# Shaping a nanobody against an ankyrin repeat protein

The target is an ankyrin repeat domain-containing protein from Enterobacteriaceae, possibly a single domain of it. The site combines a helix near the N-terminus with neighbouring loops.

Target sequence: MTPANDVLSKQISELAYKGQWEPLLNVLENYPSFINAASEKGYTPLHQAAWHGAKRPVIGKLLRMGADKTLATYNKLQTPLDIALEKNR

Starting nanobody: QVQLQESGGGLVQAGGSLRLSCAASGRTFSLFGVGWFRQAPGKEREFVATVSRNGGSTVYADFVKGRFTLSRDNAKNMVYLQMNSLKPEDTAVYYCGAGNAFAGATSTYYYGYWGQGTQVTVSS

All structures and outcomes here are computed, not measured. Numbering runs sequentially along each chain, without an antibody scheme. Each step changes the nanobody and is compared with the parent, the best design so far.

## 1. What does Tyr110Lys do?

Tyr110, in CDR3, lies against target Ser9 and hydrogen-bonds to it and to the Asn5 backbone, while its own backbone bonds to target Tyr74. The change is predicted to be harmful. No reliable pose emerges, perhaps because flexible lysine cannot replace a ring that holds a hydroxyl against the helix.

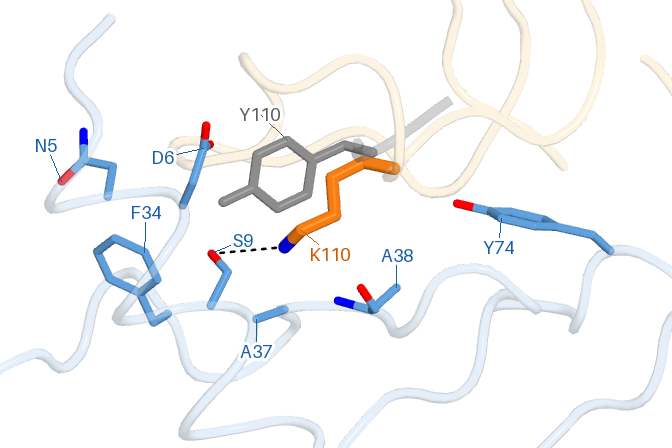
Tyr110Lys near target Asn5, Ser9 and Tyr74, with the old side chain gray, the new one orange and target residues blue. Throughout, dashed lines are the polar contacts of just the one model drawn; the text follows the consensus of the predictions, so the two can differ.

## 2. How does Gly112Asn fare?

Gly112, in CDR3, only grazes target Tyr74. The variant scores below the parent and cannot be placed with confidence. The loop may need glycine's small size or backbone freedom here.

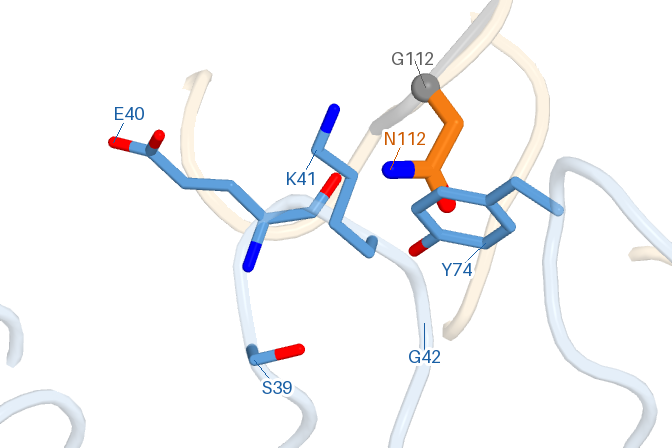
Gly112Asn laid onto the parent's pose, near target Glu40, Lys41 and Tyr74.

## 3. What follows from Phe32Ile?

Phe32, in CDR1, rests against target Ala72, Tyr74 and Leu77. Isoleucine is predicted to diminish binding, and the pose becomes uncertain. Both residues are hydrophobic, so the ring's broad, flat shape probably matters.

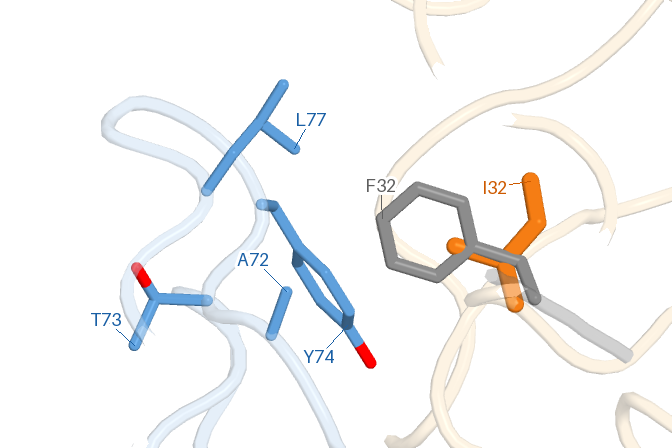
Phe32Ile beside target Ala72, Tyr74 and Leu77.

## 4. What happens with Ser30Arg + Gly33Ala?

Neither CDR1 residue touches the target consistently. The pair scores far above the parent and is carried forward. The new residues make no lasting contact either, and binder Phe102 loses its packing against target Ser33, so contacts do not explain the gain. Alanine, being less flexible than glycine, may steady the loop.

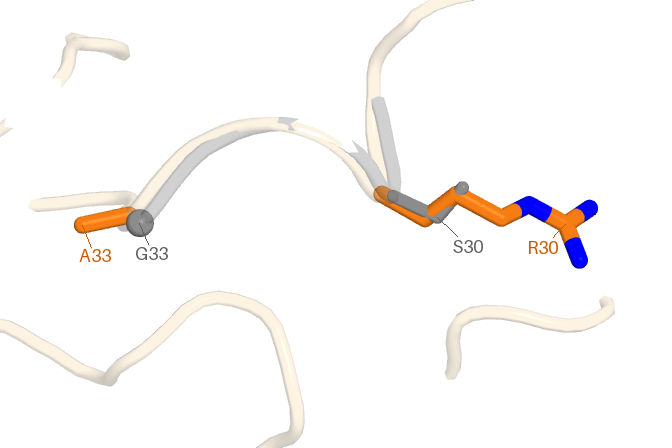
Ser30Arg + Gly33Ala, with no target residue close enough to draw.

## 5. How does Phe102Asp + Ser107His compare?

In CDR3, Phe102 sits against target Phe34 and Ala37, and Ser107 hydrogen-bonds to target Asp6. Together the changes are predicted to be very damaging, leaving no dependable pose. A charge on that nonpolar patch could be costly, but histidine may also contribute.

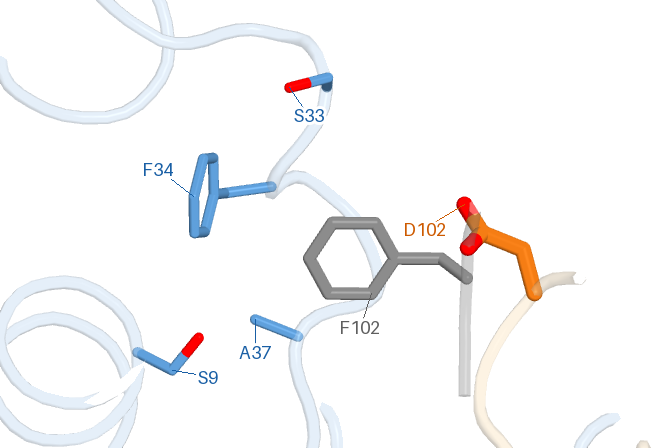
Phe102Asp laid onto the parent's pose, near target Phe34 and Ala37.

## 6. What comes of Arg27Gln + Phe32Ile?

Within CDR1, Arg27 has no stable target contact, whereas Phe32 covers target Ala72, Tyr74 and Leu77. This variant scores far below the parent, with its placement unresolved. Losing the ring plausibly contributes, as in step 3, while the share of Arg27Gln is unknown.

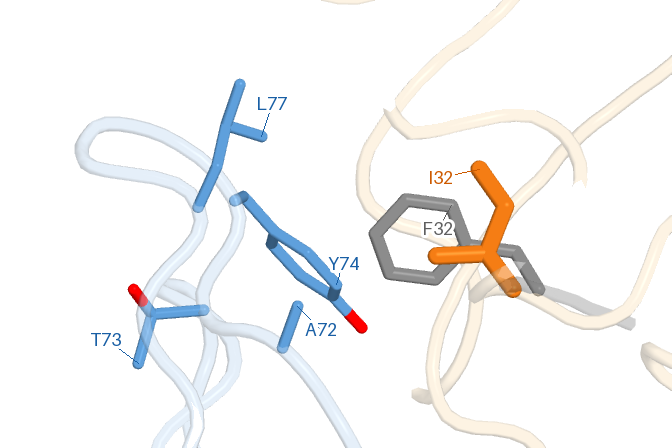
Phe32Ile with target Ala72, Thr73, Tyr74 and Leu77.

## 7. What is the effect of Phe102Tyr?

Phe102 meets the nonpolar side chains of target Phe34 and Ala37. Adding a hydroxyl is predicted to diminish binding sharply. Tyr102 keeps only the Phe34 contact. Binder Thr106 now reaches target Met1, but CDR3 loses hydrogen bonds from Gly104 to target Asn5 and from Ser107 to target Asp6, plus Tyr109's packing against target Ser9. Accommodating the polar group may displace the loop.

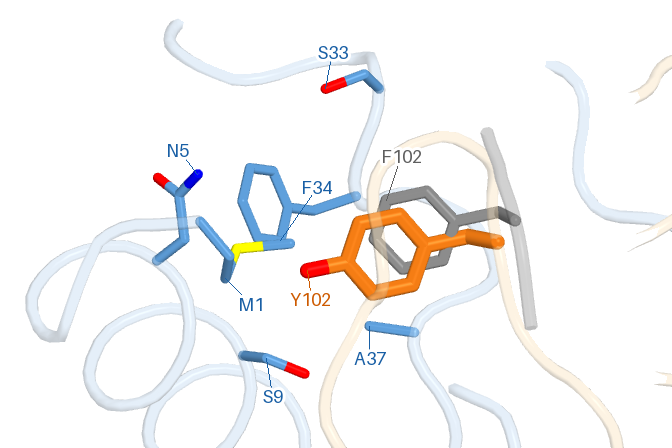
Phe102Tyr among target Met1, Asn5, Phe34 and Ala37.

## 8. What does Asn100Val do?

Asn100, in CDR3, hydrogen-bonds to the backbones of target Gly42 and Ala72, nestles against Leu71 and Tyr74, and bonds to Tyr74 through its own backbone. Valine is predicted to be very harmful. No convincing pose remains, probably because its side chain cannot supply the amide's hydrogen bonds.

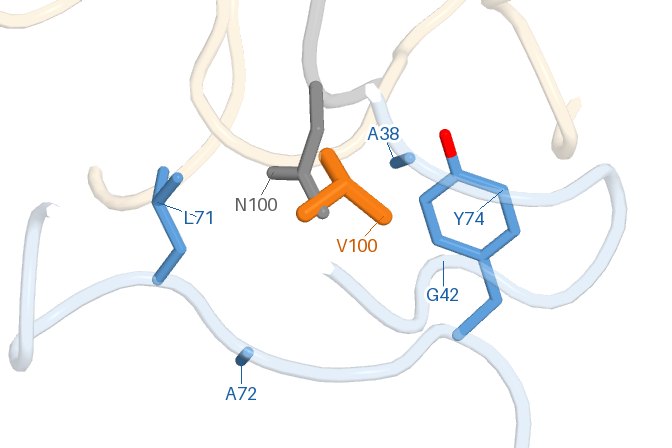
Asn100Val laid onto the parent's pose, near target Gly42, Ala72 and Tyr74.

## 9. How does Ala33Gly fare?

Ala33, in CDR1, makes no persistent target contact. With glycine restored, the design scores far below the parent. Glycine also lacks steady contacts, and binder Tyr109 loses a hydrogen bond to the target's Ala38 backbone. Because Arg30 stays, this isolates a role for Ala33, probably in supporting the shape of the binding loops.

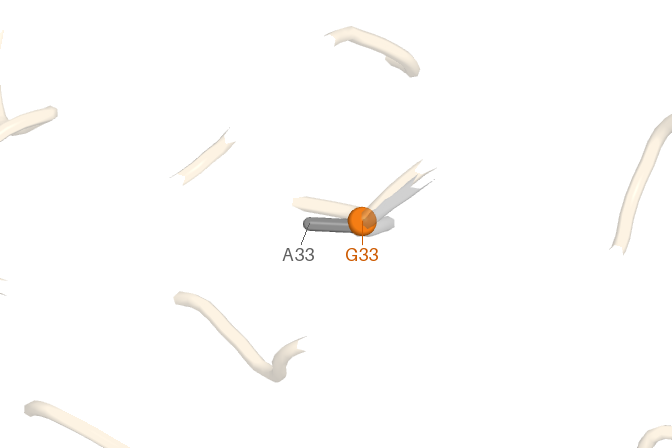
Ala33Gly, with no target residue near enough to show.

## 10. What happens with Asn100His?

Asn100 bridges the backbones of target Gly42 and Ala72. Histidine is predicted to be highly damaging. It retains the contacts with target Leu71, Ala72 and Tyr74 and adds Ala38, but the Gly42 bond disappears, and binder Phe32 no longer rests on target Ala72. The bridge seems to require asparagine's particular geometry as well as polarity.

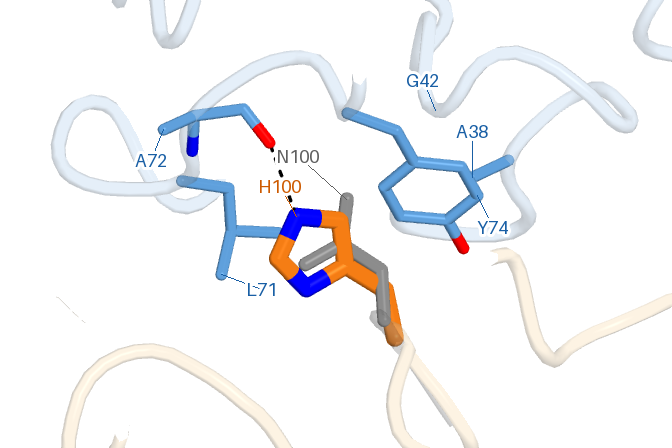
Asn100His amid target Ala38, Gly42, Ala72 and Tyr74.

## 11. What follows from Ser107Arg?

Ser107 forms a hydrogen bond with target Asp6 on the helix. Arginine is predicted to diminish binding greatly and yields no trustworthy pose. Although its charge complements aspartate, it may be too large for this spot.

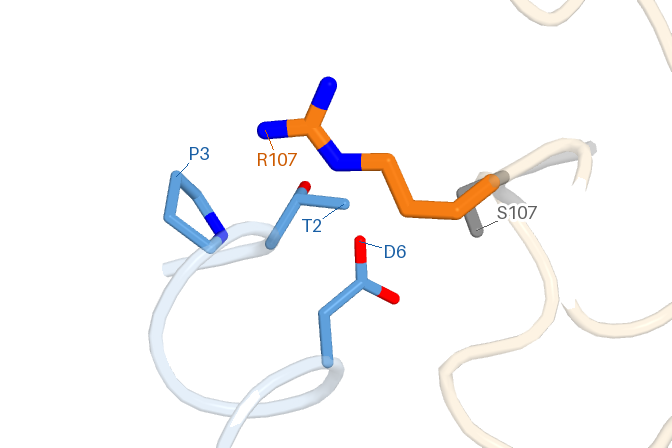
Ser107Arg near target Thr2, Pro3 and Asp6.

## 12. How does Thr28Gly compare?

Thr28, in CDR1, leans on target Leu77. The change is predicted to be helpful, and this variant becomes the parent. Glycine only brushes Leu77, so contacts do not account for the gain. Extra backbone freedom may let CDR1 settle more comfortably.

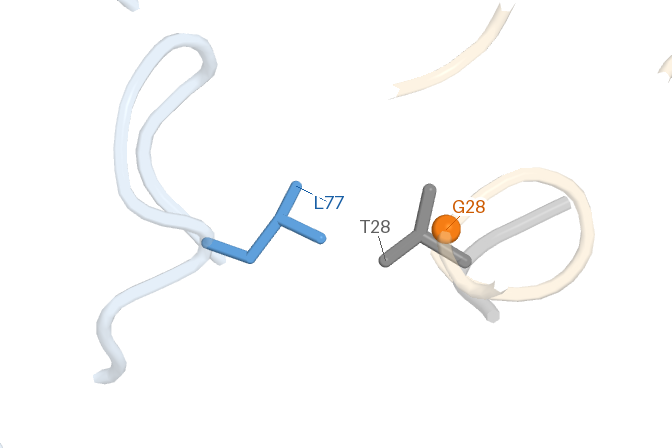
Thr28Gly beside target Leu77.

## 13. What is the effect of Arg53Leu?

Arg53, in CDR2, forms a salt bridge with target Asp68 and hydrogen-bonds to the side chain and backbone of target Thr70. The leucine variant scores far below the parent and has no clear pose. Its short, uncharged side chain presumably leaves this polar patch without a partner.

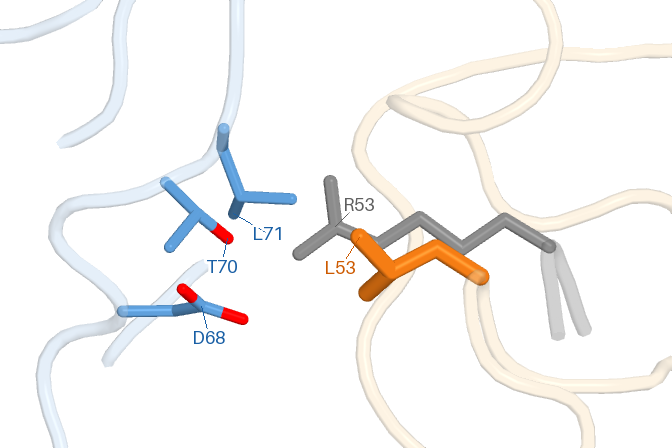
Arg53Leu facing target Asp68, Thr70 and Leu71.

## 14. What comes of Tyr109Leu + Gly112Asp?

In CDR3, Tyr109 spans target Ser9, Lys10, Ser39 and Glu40 and bonds to the Ala38 backbone, while Gly112 skims target Tyr74. The pair is predicted to be severely damaging, and no pose is secure. Losing the tyrosine, giving up glycine's flexibility or placing an acid near target Glu40 could each be responsible.

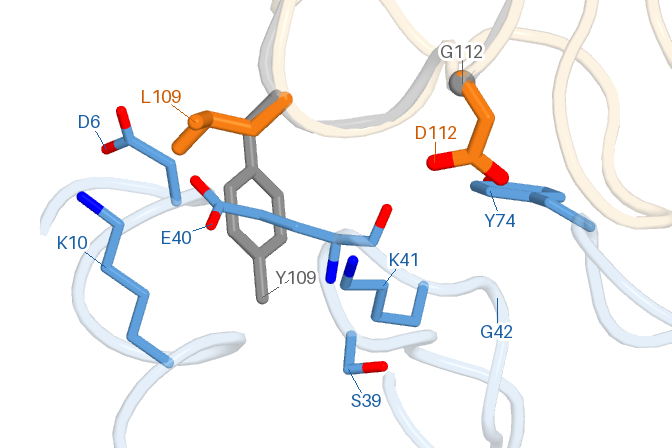
Tyr109Leu + Gly112Asp laid onto the parent's pose, near target Lys10, Glu40 and Tyr74.

## 15. What does Gly28Thr + Ala101Ser do?

Gly28 hardly reaches target Leu77, and Ala101, in CDR3, has no consistent target contact. The combination scores below the parent, although Thr28 regains its packing against Leu77. That agrees with the preference for glycine in step 12, but the effect of Ser101 cannot be separated.

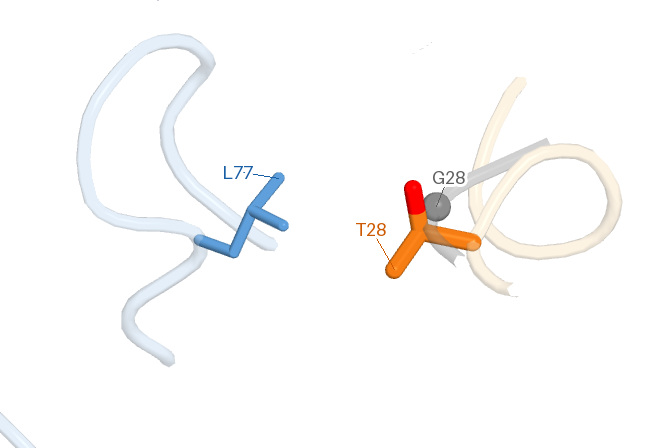
Gly28Thr next to target Leu77.

## 16. How does Tyr110Phe + Tyr113His fare?

Tyr110 hydrogen-bonds to target Asn5 and Ser9, while Tyr113, also in CDR3, lies against target Tyr74 and bonds to its backbone. The changes are predicted to be harmful. His113 preserves the contacts with Tyr74. Phe110 keeps its backbone bond to that residue and touches target Asp6 and Ser9, but forms no hydrogen bonds to the helix. The missing hydroxyl is a plausible cause, though neither change is tested alone.

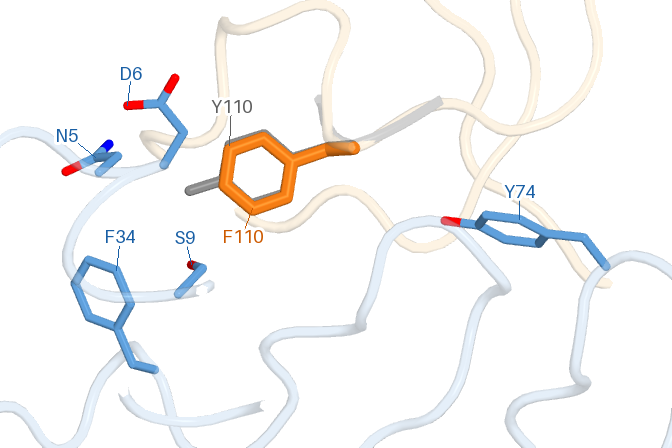
Tyr110Phe near target Asn5, Asp6, Ser9 and Tyr74.

## 17. What happens with Tyr110Ser?

Tyr110 extends its hydroxyl to target Asn5 and Ser9. Serine is predicted to diminish binding. It retains only the backbone bond to target Tyr74. Binder Gly104 and Tyr109 lose their bonds to target Asn5 and Ala38, respectively, while Phe102 regains target Ser33. A hydroxyl apparently needs the ring's reach to serve here.

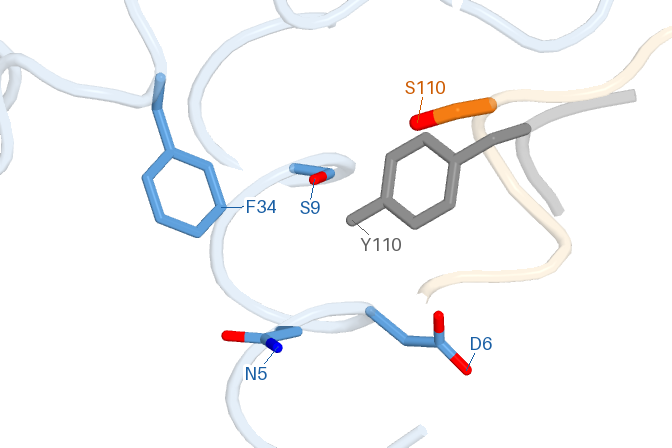
Tyr110Ser with target Asn5, Asp6, Ser9 and Phe34.

## 18. What follows from Ser107Ile?

In this parent, Ser107 makes only glancing contact with target Asp6. The isoleucine variant scores far below it. Ile107 presses against Asp6 and binder Phe102 picks up target Ser33, but the bonds from binder Gly104 to target Asn5 and binder Tyr109 to target Ala38 vanish. Added bulk may push CDR3 out of position.

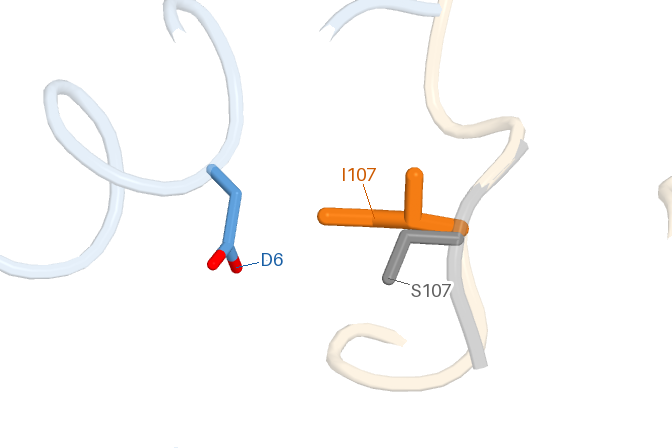
Ser107Ile beside target Asp6.

## Which design comes out best?

The design from step 12, carrying Thr28Gly + Ser30Arg + Gly33Ala, scores far above the start. Its interface is predicted with moderate confidence.

Final nanobody: QVQLQESGGGLVQAGGSLRLSCAASGRGFRLFAVGWFRQAPGKEREFVATVSRNGGSTVYADFVKGRFTLSRDNAKNMVYLQMNSLKPEDTAVYYCGAGNAFAGATSTYYYGYWGQGTQVTVSS

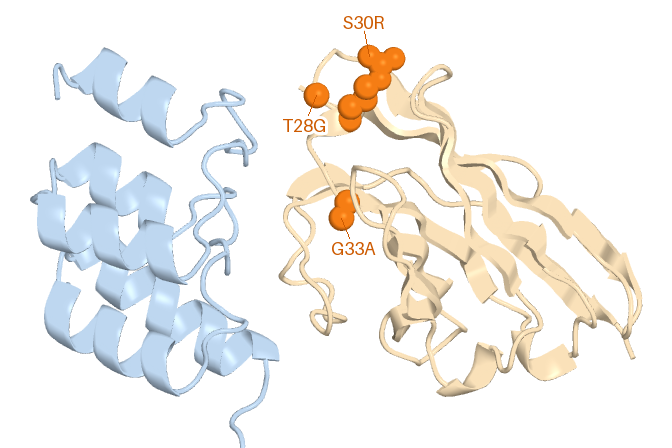
The final complex, with the target pale blue, the binder pale orange and side chains that differ from the start as orange spheres.

## What does this target want from a binder?

The predictions favor keeping the interface's aromatic side chains. Binder Phe32 covers the target loop around Tyr74, and Phe102 offers a ring without a hydroxyl to target Phe34 and Ala37. Binder Tyr109 and Tyr110 link the target's helix and loops through packing and hydrogen bonds, while Tyr113 adds contact with target Tyr74. The needs of positions 109 and 113 are less certain, since neither is changed alone.

The favored polar partners are specific: the binder's Asn100 amide between the backbones of target Gly42 and Ala72, and its long, positive Arg53 at target Asp68 and Thr70.

Around these contacts, the predictions prefer small binder residues: Gly28, Ala33 rather than glycine, Ser107 and Gly112. Arg30 is retained, but its own contribution is unknown. They disfavor bulk at 107, added polarity at 102, and trading established rings or hydrogen bonds for extra packing.